Interviewer: The target is a bacterial plasmid stabilization protein: MMILFWNEEALREADAAAAFYQNKQSGLGKRFLENLEDAASRIARSPYLYRKIEDNMRKCKLPHFPYAVIYRIRHESIEIIAVIHLRQSPGYWKFRI

The starting antibody Fv, numbered sequentially along each chain, is: VH: QVQLVQSGAEVKKPGASVKVSCKASGYLFGFGVMHWVRQAPGQGLEWMGWIQPLNGNTNYAQKVQGRVTMTADTSTSTAYMDLRSLRSDDTAVYYCARQAGRSAKLVWGQGTTVTVSS VL: DIVMTQTPLSLSVTPGQPASISCKSSQSLVDSEGDTDLYWYLQKPGQPPQLLIYEVSNRFSGVPDRFSGSGSGTDFTLKISRVEAEDVGIYYCMQALNLTLTFGQGTKVEIK

The predicted pose of the binder on its target:
């Protein structure tokens, strides 16, 4: 598996989403993070499997939350660029690369 | 914000082993790598290797190859460094240092003093 | 293995005066993505290292602008425009090419 690295803003988005769900229901933030870790593991195992959305960027949806992981494949690693809500603004993460 | 808290100081005899723990608080322990770096008294910093907690992959520095085992337990967000067959020149402060992003902007633990003496 | 050589190994500086530290690598630190994997850390007495400069010239958040990094290829420099009492400690350059870390010997900076 390739090493996954995080964009700093993507980490903040993951934290904010987990906090949001925890405030809705005790334990839901943990479930969000488990879904996110599962998505990241699937990306690491099969980085080219998920839908290409732009040059060198791909999207992997979380199975149980309306969120997706935006990532790109580097030479020996994968960079997680964003953790986005599916109904949020398009493409703001492009300025992170 | 990630914080790294290491286990307490250890005093060991030559030939023994030491296992230092590094517990991460905050999110996403499984991503990036955890480096281990040591510093002998009055000396510079020496890289020992890294572990990728997500899958257990490791890369060890040549100097400690064969004597070190790095492990991680994602359920407790804890990384471990086990150094065997200790010698007096293994006396050092041992640091864990996390690299979450591609840049080596490391977050460091507080250090664990290991003293090897007869 | 990449060897990192720092000069000088010790500096004694009058407060308010500049300081300059050189770091030389045994090979290019440019990675496959075109980034140069050279970092500067400060270790104050009794503390773990703290990041000053990443990727040659970028100041880390909260680092005063009196610190600057420069260089390319194999030759790098850290400059402190006006040394202050809080700047005392040991400065390390570090390479991180291919996720293997190598540190220079350190430069001890003291106030006269």
């Amino acid at each position: 598996m390739m090493i996954l690295f995080w964009n700093e803003e993507a980490l903040r988005e993951a934290d904010a989403a987990a906090a949001f769900y925890q405030n809705k229901q005790s334990g839901l933030g943990k479930r969000f993070l488990e879904n996110l870790e599962d998505a990241a593991s699937r990306i690491a195992r099969s980085p080219y499997l998920y839908r290409k959305i732009e040059d060198n960027m791909r999207k992997c949806k979380l199975p149980h939350f309306p969120y997706a992981v935006i990532y790109r494949i580097r030479h020996e690693s994968i960079e997680i660029i964003a953790v986005i809500h599916l109904r949020q603004s398009p493409g703001y993460w492009k300025f992170r690369i | 914000q990630v914080q790294l808290v290491q286990s307490g100081a250890e005093v060991k005899k030559p030939g023994a082993s030491v296992k230092v723990s590094c517990k991460a608080s905050g999110y996403l322990f499984g991503f990036g790598v955890m480096h281990w770096v040591r510093q002998a008294p009055g000396q510079g910093l020496e890289w020992m290797g890294w572990i990728q907690p997500l899958n257990g992959n490791t890369n060890y520095a040549q100097k400690v190859q064969g004597r070190v085992t790095m492990t991680a337990d994602t359920s407790t967000s804890t990384a471990y460094m086990d150094l065997r067959s200790l010698r007096s020149d293994d006396t050092a402060v041992y640091y864990c240092a996390r690299q979450a992003g591609r840049s080596a902007k490391l977050v460091w633990g507080q250090g664990t003093t290991v003293t090897v003496s007869s | 293995d990449i060897v990192m050589t720092q000069t000088p190994l010790s500096l004694s500086v009058t407060p308010g005066q500049p300081a300059s530290i050189s770091c030389k690598s045994s090979q290019s630190l440019v990675d496959s993505e075109g980034d140069t994997d050279l970092y500067w850390y400060l270790q104050k007495p009794g503390q773990p290292p703290q990041l000053l400069i990443y990727e040659v010239s970028n100041r880390f958040s909260g680092v005063p602008d009196r610190f600057s990094g420069s260089g390319s290829g194999t030759d790098f420099t850290l400059k402190i425009s006006r040394v202050e009492a809080e700047d005392v400690g040991i400065y390390y350059c570090m390479q991180a090419l291919n996720l293997t870390l190598t540190f220079g010997q350190g430069t001890k900076v003291e106030i006269k």

Designer: All structures and binding effects here are computed estimates, with no experimental test behind them.

Interviewer: The first step is heavy Q99V + light E33D. What happens?

Designer: The pair is predicted to be neutral, so the starting design remains the parent. In CDR-H3, heavy Gln99 rests against target Phe5, whereas valine finds no lasting contact. In CDR-L1, the shorter Asp33 keeps the salt bridge that glutamate makes with target Arg74. Heavy-chain contacts with target Ile3 and Leu4 also disappear, and the contacts do not explain why these losses cost so little.

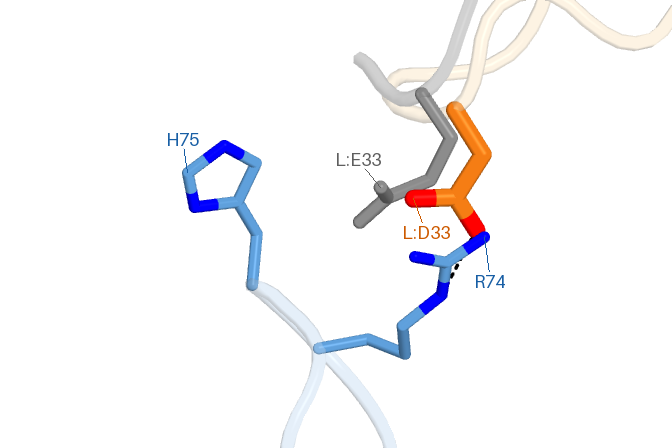
Light E33D is shown near target Arg74 and His75, with the old side chain gray, the new one orange and target residues blue. Each close-up shows one of several predicted models, with close polar atoms joined by dashes; the text goes by what most predictions agree on, which may be fewer bonds.

Interviewer: What about light L99H?

Designer: Predicted affinity is higher, and this becomes the parent. Leucine at this CDR-L3 position contacts target Phe5, while histidine reaches both Phe5 and Ile3. Heavy Gln52 also gains a hydrogen bond to the backbone of target Leu4. The flat histidine ring probably fits this part of the target's N-terminal segment better than a branched side chain does.

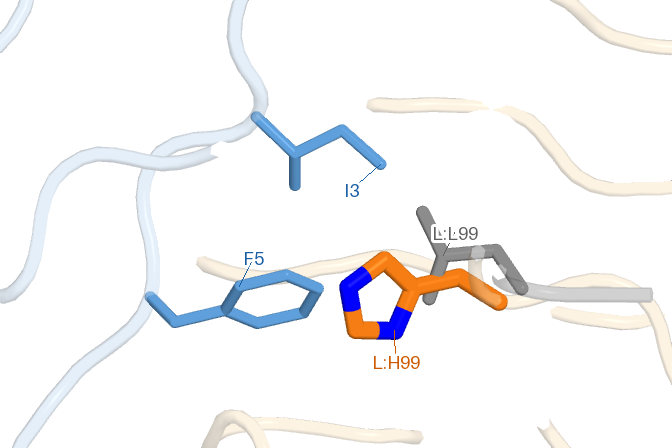
Light L99H is shown with target Ile3 and Phe5.

Interviewer: How does heavy L28N + heavy A100V fare?

Designer: It outperforms the parent in silico, and both swaps carry forward. In CDR-H1, Leu28 lies against target Leu11, Ala14 and Leu33; Asn28 instead hydrogen-bonds to target Glu37. In CDR-H3, Val100 keeps alanine's backbone hydrogen bond with target Trp6 and adds contact with Leu11. Heavy Leu54 gains contact with target Glu37, although heavy Tyr27 leaves target Leu33 and heavy Gly32 loses its backbone bond to target Leu4. Valine may cover hydrophobic surface that leucine vacates, but neither swap can take the credit alone.

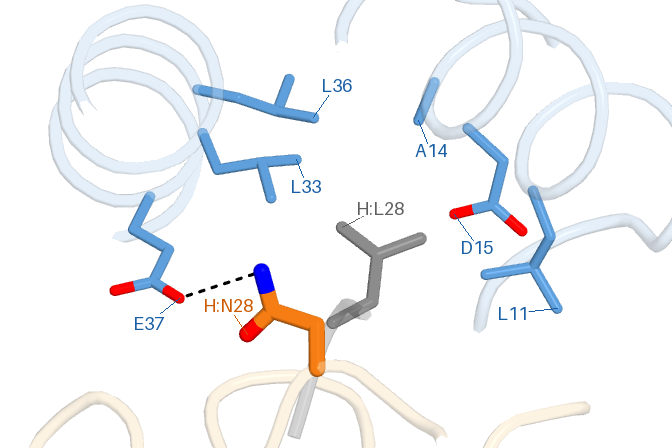
Heavy L28N is shown among target Leu11, Ala14, Leu33 and Glu37.

Interviewer: And heavy V100I + light E33Y?

Designer: Predicted affinity is about the same, so the parent stays. Heavy Ile100 preserves the backbone bond and the contact with target Leu11, and its extra bulk meets target Trp6. Light Tyr33 still lies against target Arg74 but cannot form glutamate's salt bridge. A gain may offset a loss, or both may be unimportant.

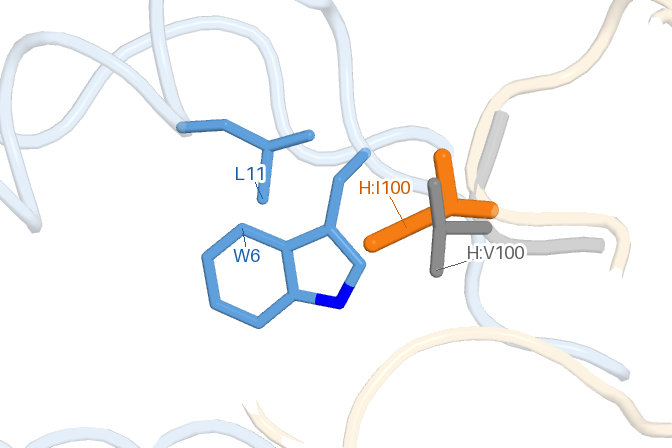
Heavy V100I is shown beside target Trp6 and Leu11.

Interviewer: What does heavy L54R do?

Designer: It is predicted to be deleterious and is dropped. Leu54, in CDR-H2, sits against a target helix at Glu37, Ala40 and Ser41. Arginine only grazes target Leu4, Ser41 and Ala44. Heavy Phe31 also loses target Leu36, and light Glu33 loses its salt bridge to target Arg74. This helix surface seems to suit a compact hydrophobic side chain better than a long charged one.

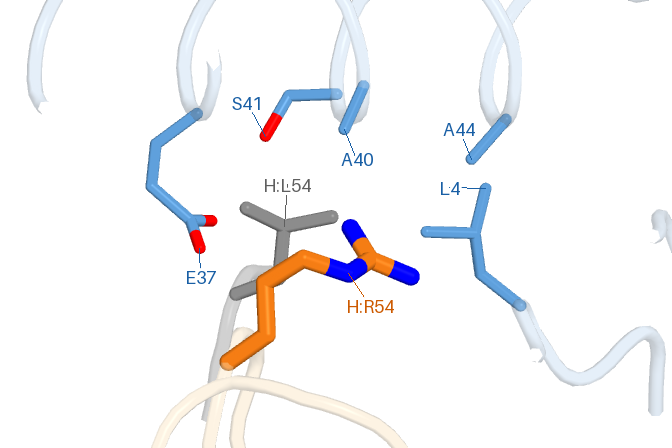
Heavy L54R is shown with target Leu4, Glu37, Ala40, Ser41 and Ala44.

Interviewer: How about heavy W50F?

Designer: It performs on a par with the parent in silico and is not kept. Either aromatic ring at this CDR-H2 position contacts target Ile3, suggesting that tryptophan's full size is unnecessary. Heavy Val33 loses its own contact with that isoleucine, and heavy Gln52 its hydrogen bond to the target Met2 backbone, without an evident penalty.

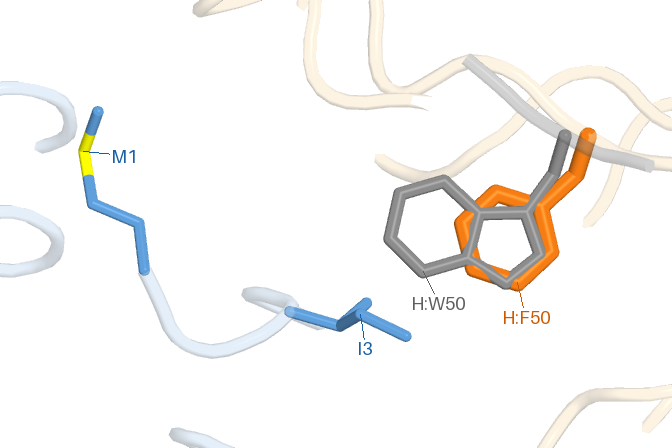
Heavy W50F is shown next to target Met1 and Ile3.

Interviewer: What comes of heavy G101D?

Designer: The swap is predicted to be neutral, and glycine stays. This CDR-H3 glycine only brushes target Phe5 and Trp6. Aspartate extends that light contact to target Asn7 and Glu8 but forms nothing firm. Neighboring heavy Arg102 gains a salt bridge to target Glu79, which is not enough to shift the outcome.

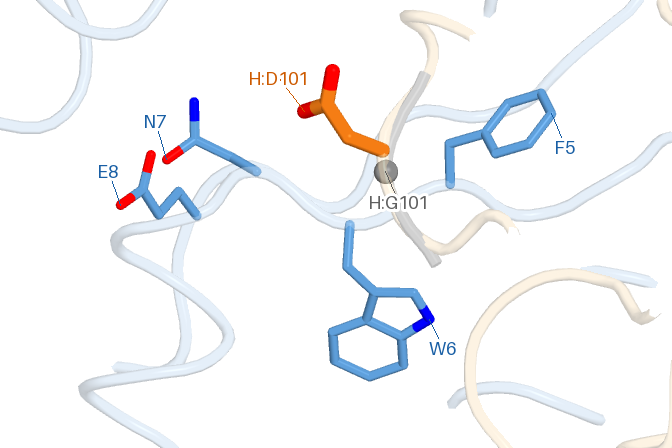
Heavy G101D is shown along target Phe5, Trp6, Asn7 and Glu8.

Interviewer: And heavy T58I + heavy G101R?

Designer: Predicted affinity is essentially unchanged, and neither is adopted. Heavy position 58, in CDR-H2, has no stable target contact with either side chain. Heavy Arg101 forms a salt bridge with target Glu8, but heavy Lys105 loses its bridge to the same residue. One positive partner apparently replaces another. Heavy Asn55 also picks up target Met1, to no visible advantage.

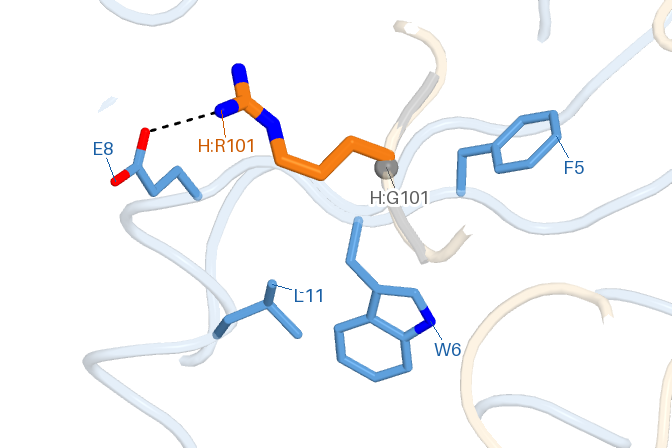
Heavy G101R is shown with target Phe5, Trp6, Glu8 and Leu11.

Interviewer: What is the result of heavy G101W + heavy R102Y?

Designer: Predicted affinity is far lower, so the parent stands. Heavy Trp101 gains contact with target Glu8 and Leu11. Heavy Tyr102 keeps arginine's contact with target Phe5 and meets target Arg74 without the charge repulsion, while light Asn98 gains a hydrogen bond to target His75. Against that, heavy Phe31 loses target Leu36, and light Glu33 its bridge to target Arg74. The contacts hardly explain so large a drop. Two bulky rings may strain CDR-H3, or the arginine may contribute more than it appears to.

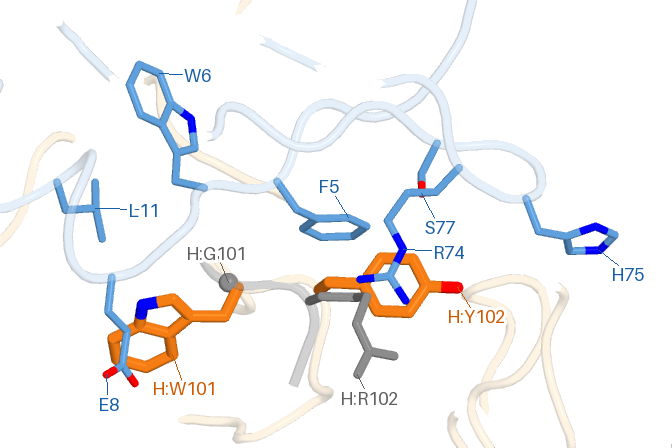
Heavy G101W + heavy R102Y is shown with target Phe5, Glu8, Leu11, Arg74 and His75.

Interviewer: How does heavy G32T + light S32I compare?

Designer: It underperforms in silico and is set aside. In CDR-H1, Gly32 lightly touches target Leu4 and Trp6, while threonine holds no contact. In CDR-L1, isoleucine turns serine's glancing approach to target His75 into a fuller one. Several heavy-chain packing contacts appear, but the hydrogen bonds from heavy Asn28 to target Glu37 and from heavy Gln52 to target Met2 vanish. Replacing glycine may reshape the loop, though this step does not isolate that swap.

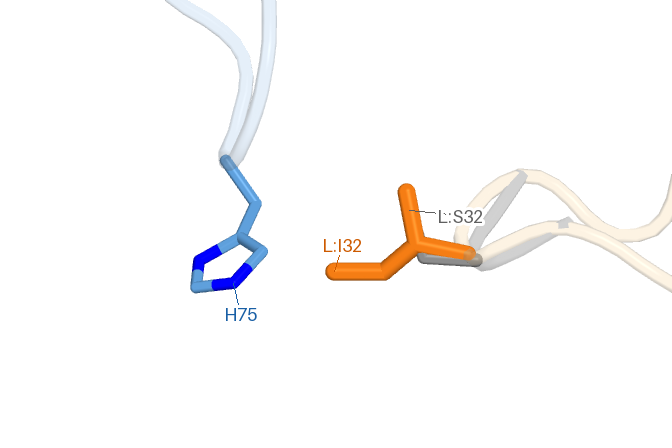
Light S32I is shown beside target His75.

Interviewer: What about heavy L54T + heavy R102S?

Designer: That pair is predicted to be strongly deleterious and is discarded. Heavy Thr54 gives up leucine's seat on target Glu37, Ala40 and Ser41, merely skimming Ser41. Heavy Ser102 still contacts target Phe5 and hydrogen-bonds to target Arg74, and heavy Asn55 gains target Met1. Lost helix packing is a plausible cause. This is also another large drop involving heavy Arg102, which hints that it is useful despite the nearby positive charge.

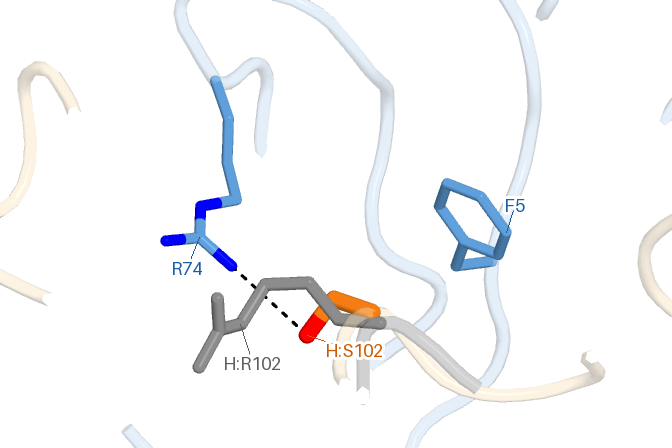
Heavy R102S is shown with target Phe5 and Arg74.

Interviewer: And heavy W50I + light S32L?

Designer: It matches the parent in silico, so nothing carries forward. Heavy Ile50 scarcely reaches target Ile3, which tryptophan contacts well. Light Leu32 settles against target His75, which serine only brushes. These changes may cancel, or neither contact may count for much.

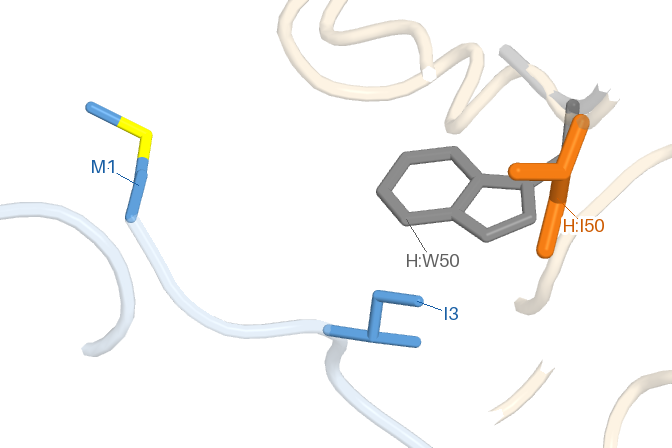
Heavy W50I is shown near target Met1 and Ile3.

Interviewer: What happens with heavy G30K + light D37Y?

Designer: The combination is predicted to be beneficial and becomes the parent. In CDR-H1, Gly30 hardly meets target Glu37, whereas lysine lies along it and forms a salt bridge. In CDR-L1, Asp37 has no stable contact, and tyrosine just reaches target Arg74. Heavy Phe31 gains contact with target Glu37 as heavy Leu54 loses it, heavy Asn55 meets target Met1, and heavy Arg102 bridges to target Glu79. Light Glu33 loses its bridge to target Arg74. The lysine's charge pairing is the most direct explanation, but the tyrosine may contribute too.

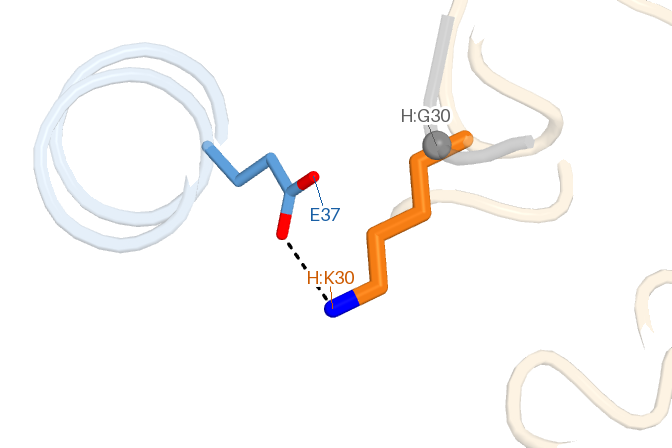
Heavy G30K is shown beside target Glu37.

Interviewer: How does heavy L54T + light D35L do?

Designer: Predicted affinity is lower, and the parent is retained. Heavy Thr54 again only skims target Ser41, where leucine contacts both Ala40 and Ser41. In CDR-L1, Asp35 has a salt bridge with target Arg74 that uncharged leucine cannot make, although light Glu33 regains its own. Heavy Phe31 also loses target Leu36, and heavy Arg102 its packing against target Glu79. Either swap could be responsible.

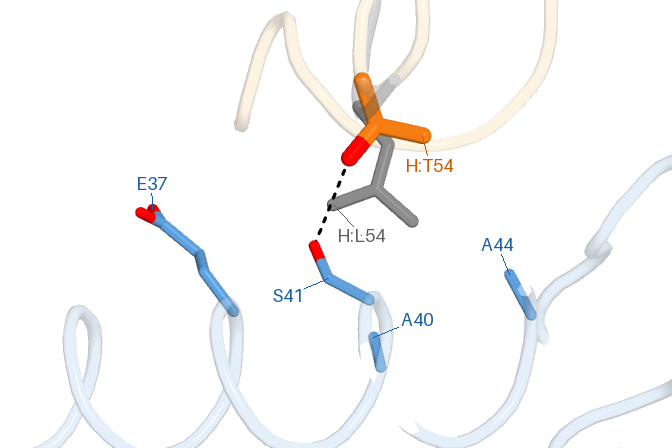
Heavy L54T is shown with target Glu37, Ala40, Ser41 and Ala44.

Interviewer: What about heavy F31Y + heavy V100A?

Designer: This variant underperforms the parent in silico and is not kept. In CDR-H1, Phe31 nestles among target Trp6, Leu11, Leu36 and Glu37; tyrosine retains only Trp6 and Leu11. Heavy Ala100 preserves the backbone bond to target Trp6. Heavy Gln52 loses its bond to target Met2 and heavy Leu54 leaves target Ser41, while light Tyr37 gains target His75. The added hydroxyl may fit poorly in a largely hydrophobic site, but trimming the valine could also matter.

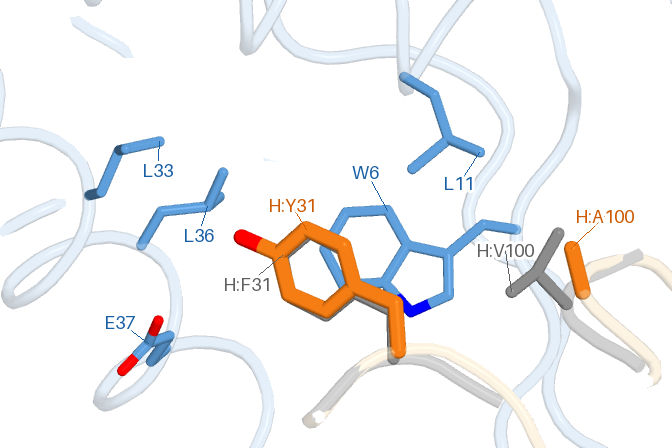
Heavy F31Y + heavy V100A is shown among target Trp6, Leu11, Leu33, Leu36 and Glu37.

Interviewer: And light N98A?

Designer: It is predicted to be neutral, leaving the parent in place. Asparagine at this CDR-L3 position has no persistent target contact, and alanine only grazes target His75. The position appears peripheral.

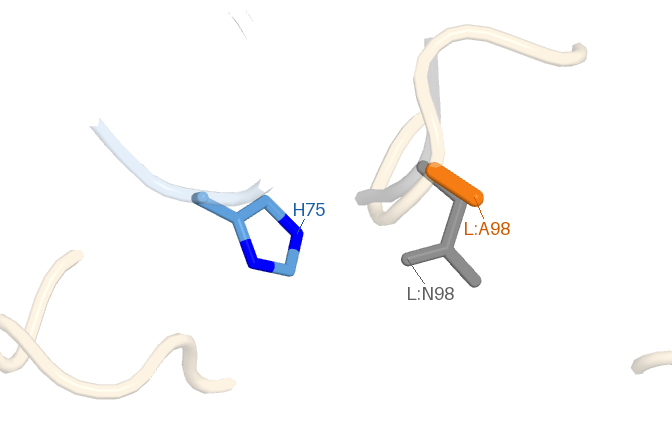
Light N98A is shown near target His75.

Interviewer: What does heavy K105T do?

Designer: Predicted affinity holds about level, and the parent stays. In CDR-H3, Lys105 forms a salt bridge with target Glu8, while threonine makes no lasting contact. Heavy Phe31 also loses target Leu36, and heavy Arg102 its bridge to target Glu79. The contacts do not explain this tolerance, though salt bridges can add little when water solvates the separate charges well.

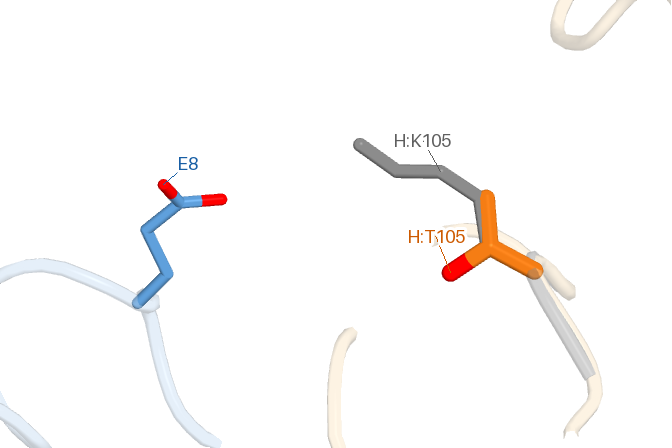
Heavy K105T is shown beside target Glu8.

Interviewer: Which design is best overall?

Designer: The one carrying heavy L28N + G30K + A100V and light D37Y + L99H. It far outperforms the start in silico, and its interface is modeled with confidence. Its sequence is: VH: QVQLVQSGAEVKKPGASVKVSCKASGYNFKFGVMHWVRQAPGQGLEWMGWIQPLNGNTNYAQKVQGRVTMTADTSTSTAYMDLRSLRSDDTAVYYCARQVGRSAKLVWGQGTTVTVSS VL: DIVMTQTPLSLSVTPGQPASISCKSSQSLVDSEGDTYLYWYLQKPGQPPQLLIYEVSNRFSGVPDRFSGSGSGTDFTLKISRVEAEDVGIYYCMQALNHTLTFGQGTKVEIK

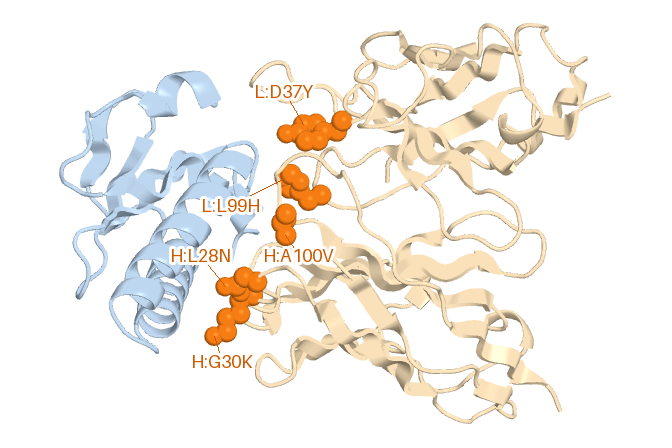
The whole final complex is shown with the target pale blue, the binder pale orange and side chains that differ from the start as orange spheres.

Interviewer: What does this target want from a binder?

Designer: Along the target's N-terminal segment, the predictions favor backbone hydrogen bonds from heavy Gln52 and Val100, with packing around target Ile3 and Phe5. Histidine at light 99 is the only benefit isolated by a single swap, and in the final model it also hydrogen-bonds to target Ser77. Against the target's helices, they favor hydrophobic heavy Phe31 and Leu54, with heavy Asn28 and Lys30 as polar and positive partners for target Glu37. Around target Arg74 they favor acidic side chains, here light Asp31 and Asp35, with heavy Arg102 reaching target Phe5 and Glu79.

The predictions argue against arginine at heavy 54. Less certainly, because the evidence comes from paired swaps, they disfavor threonine at heavy 32 or 54, tyrosine at heavy 31, tryptophan at heavy 101, and replacing heavy Arg102 or light Asp35. Heavy 50, 58 and 105 and light 33 and 98 appear to tolerate the alternatives tried.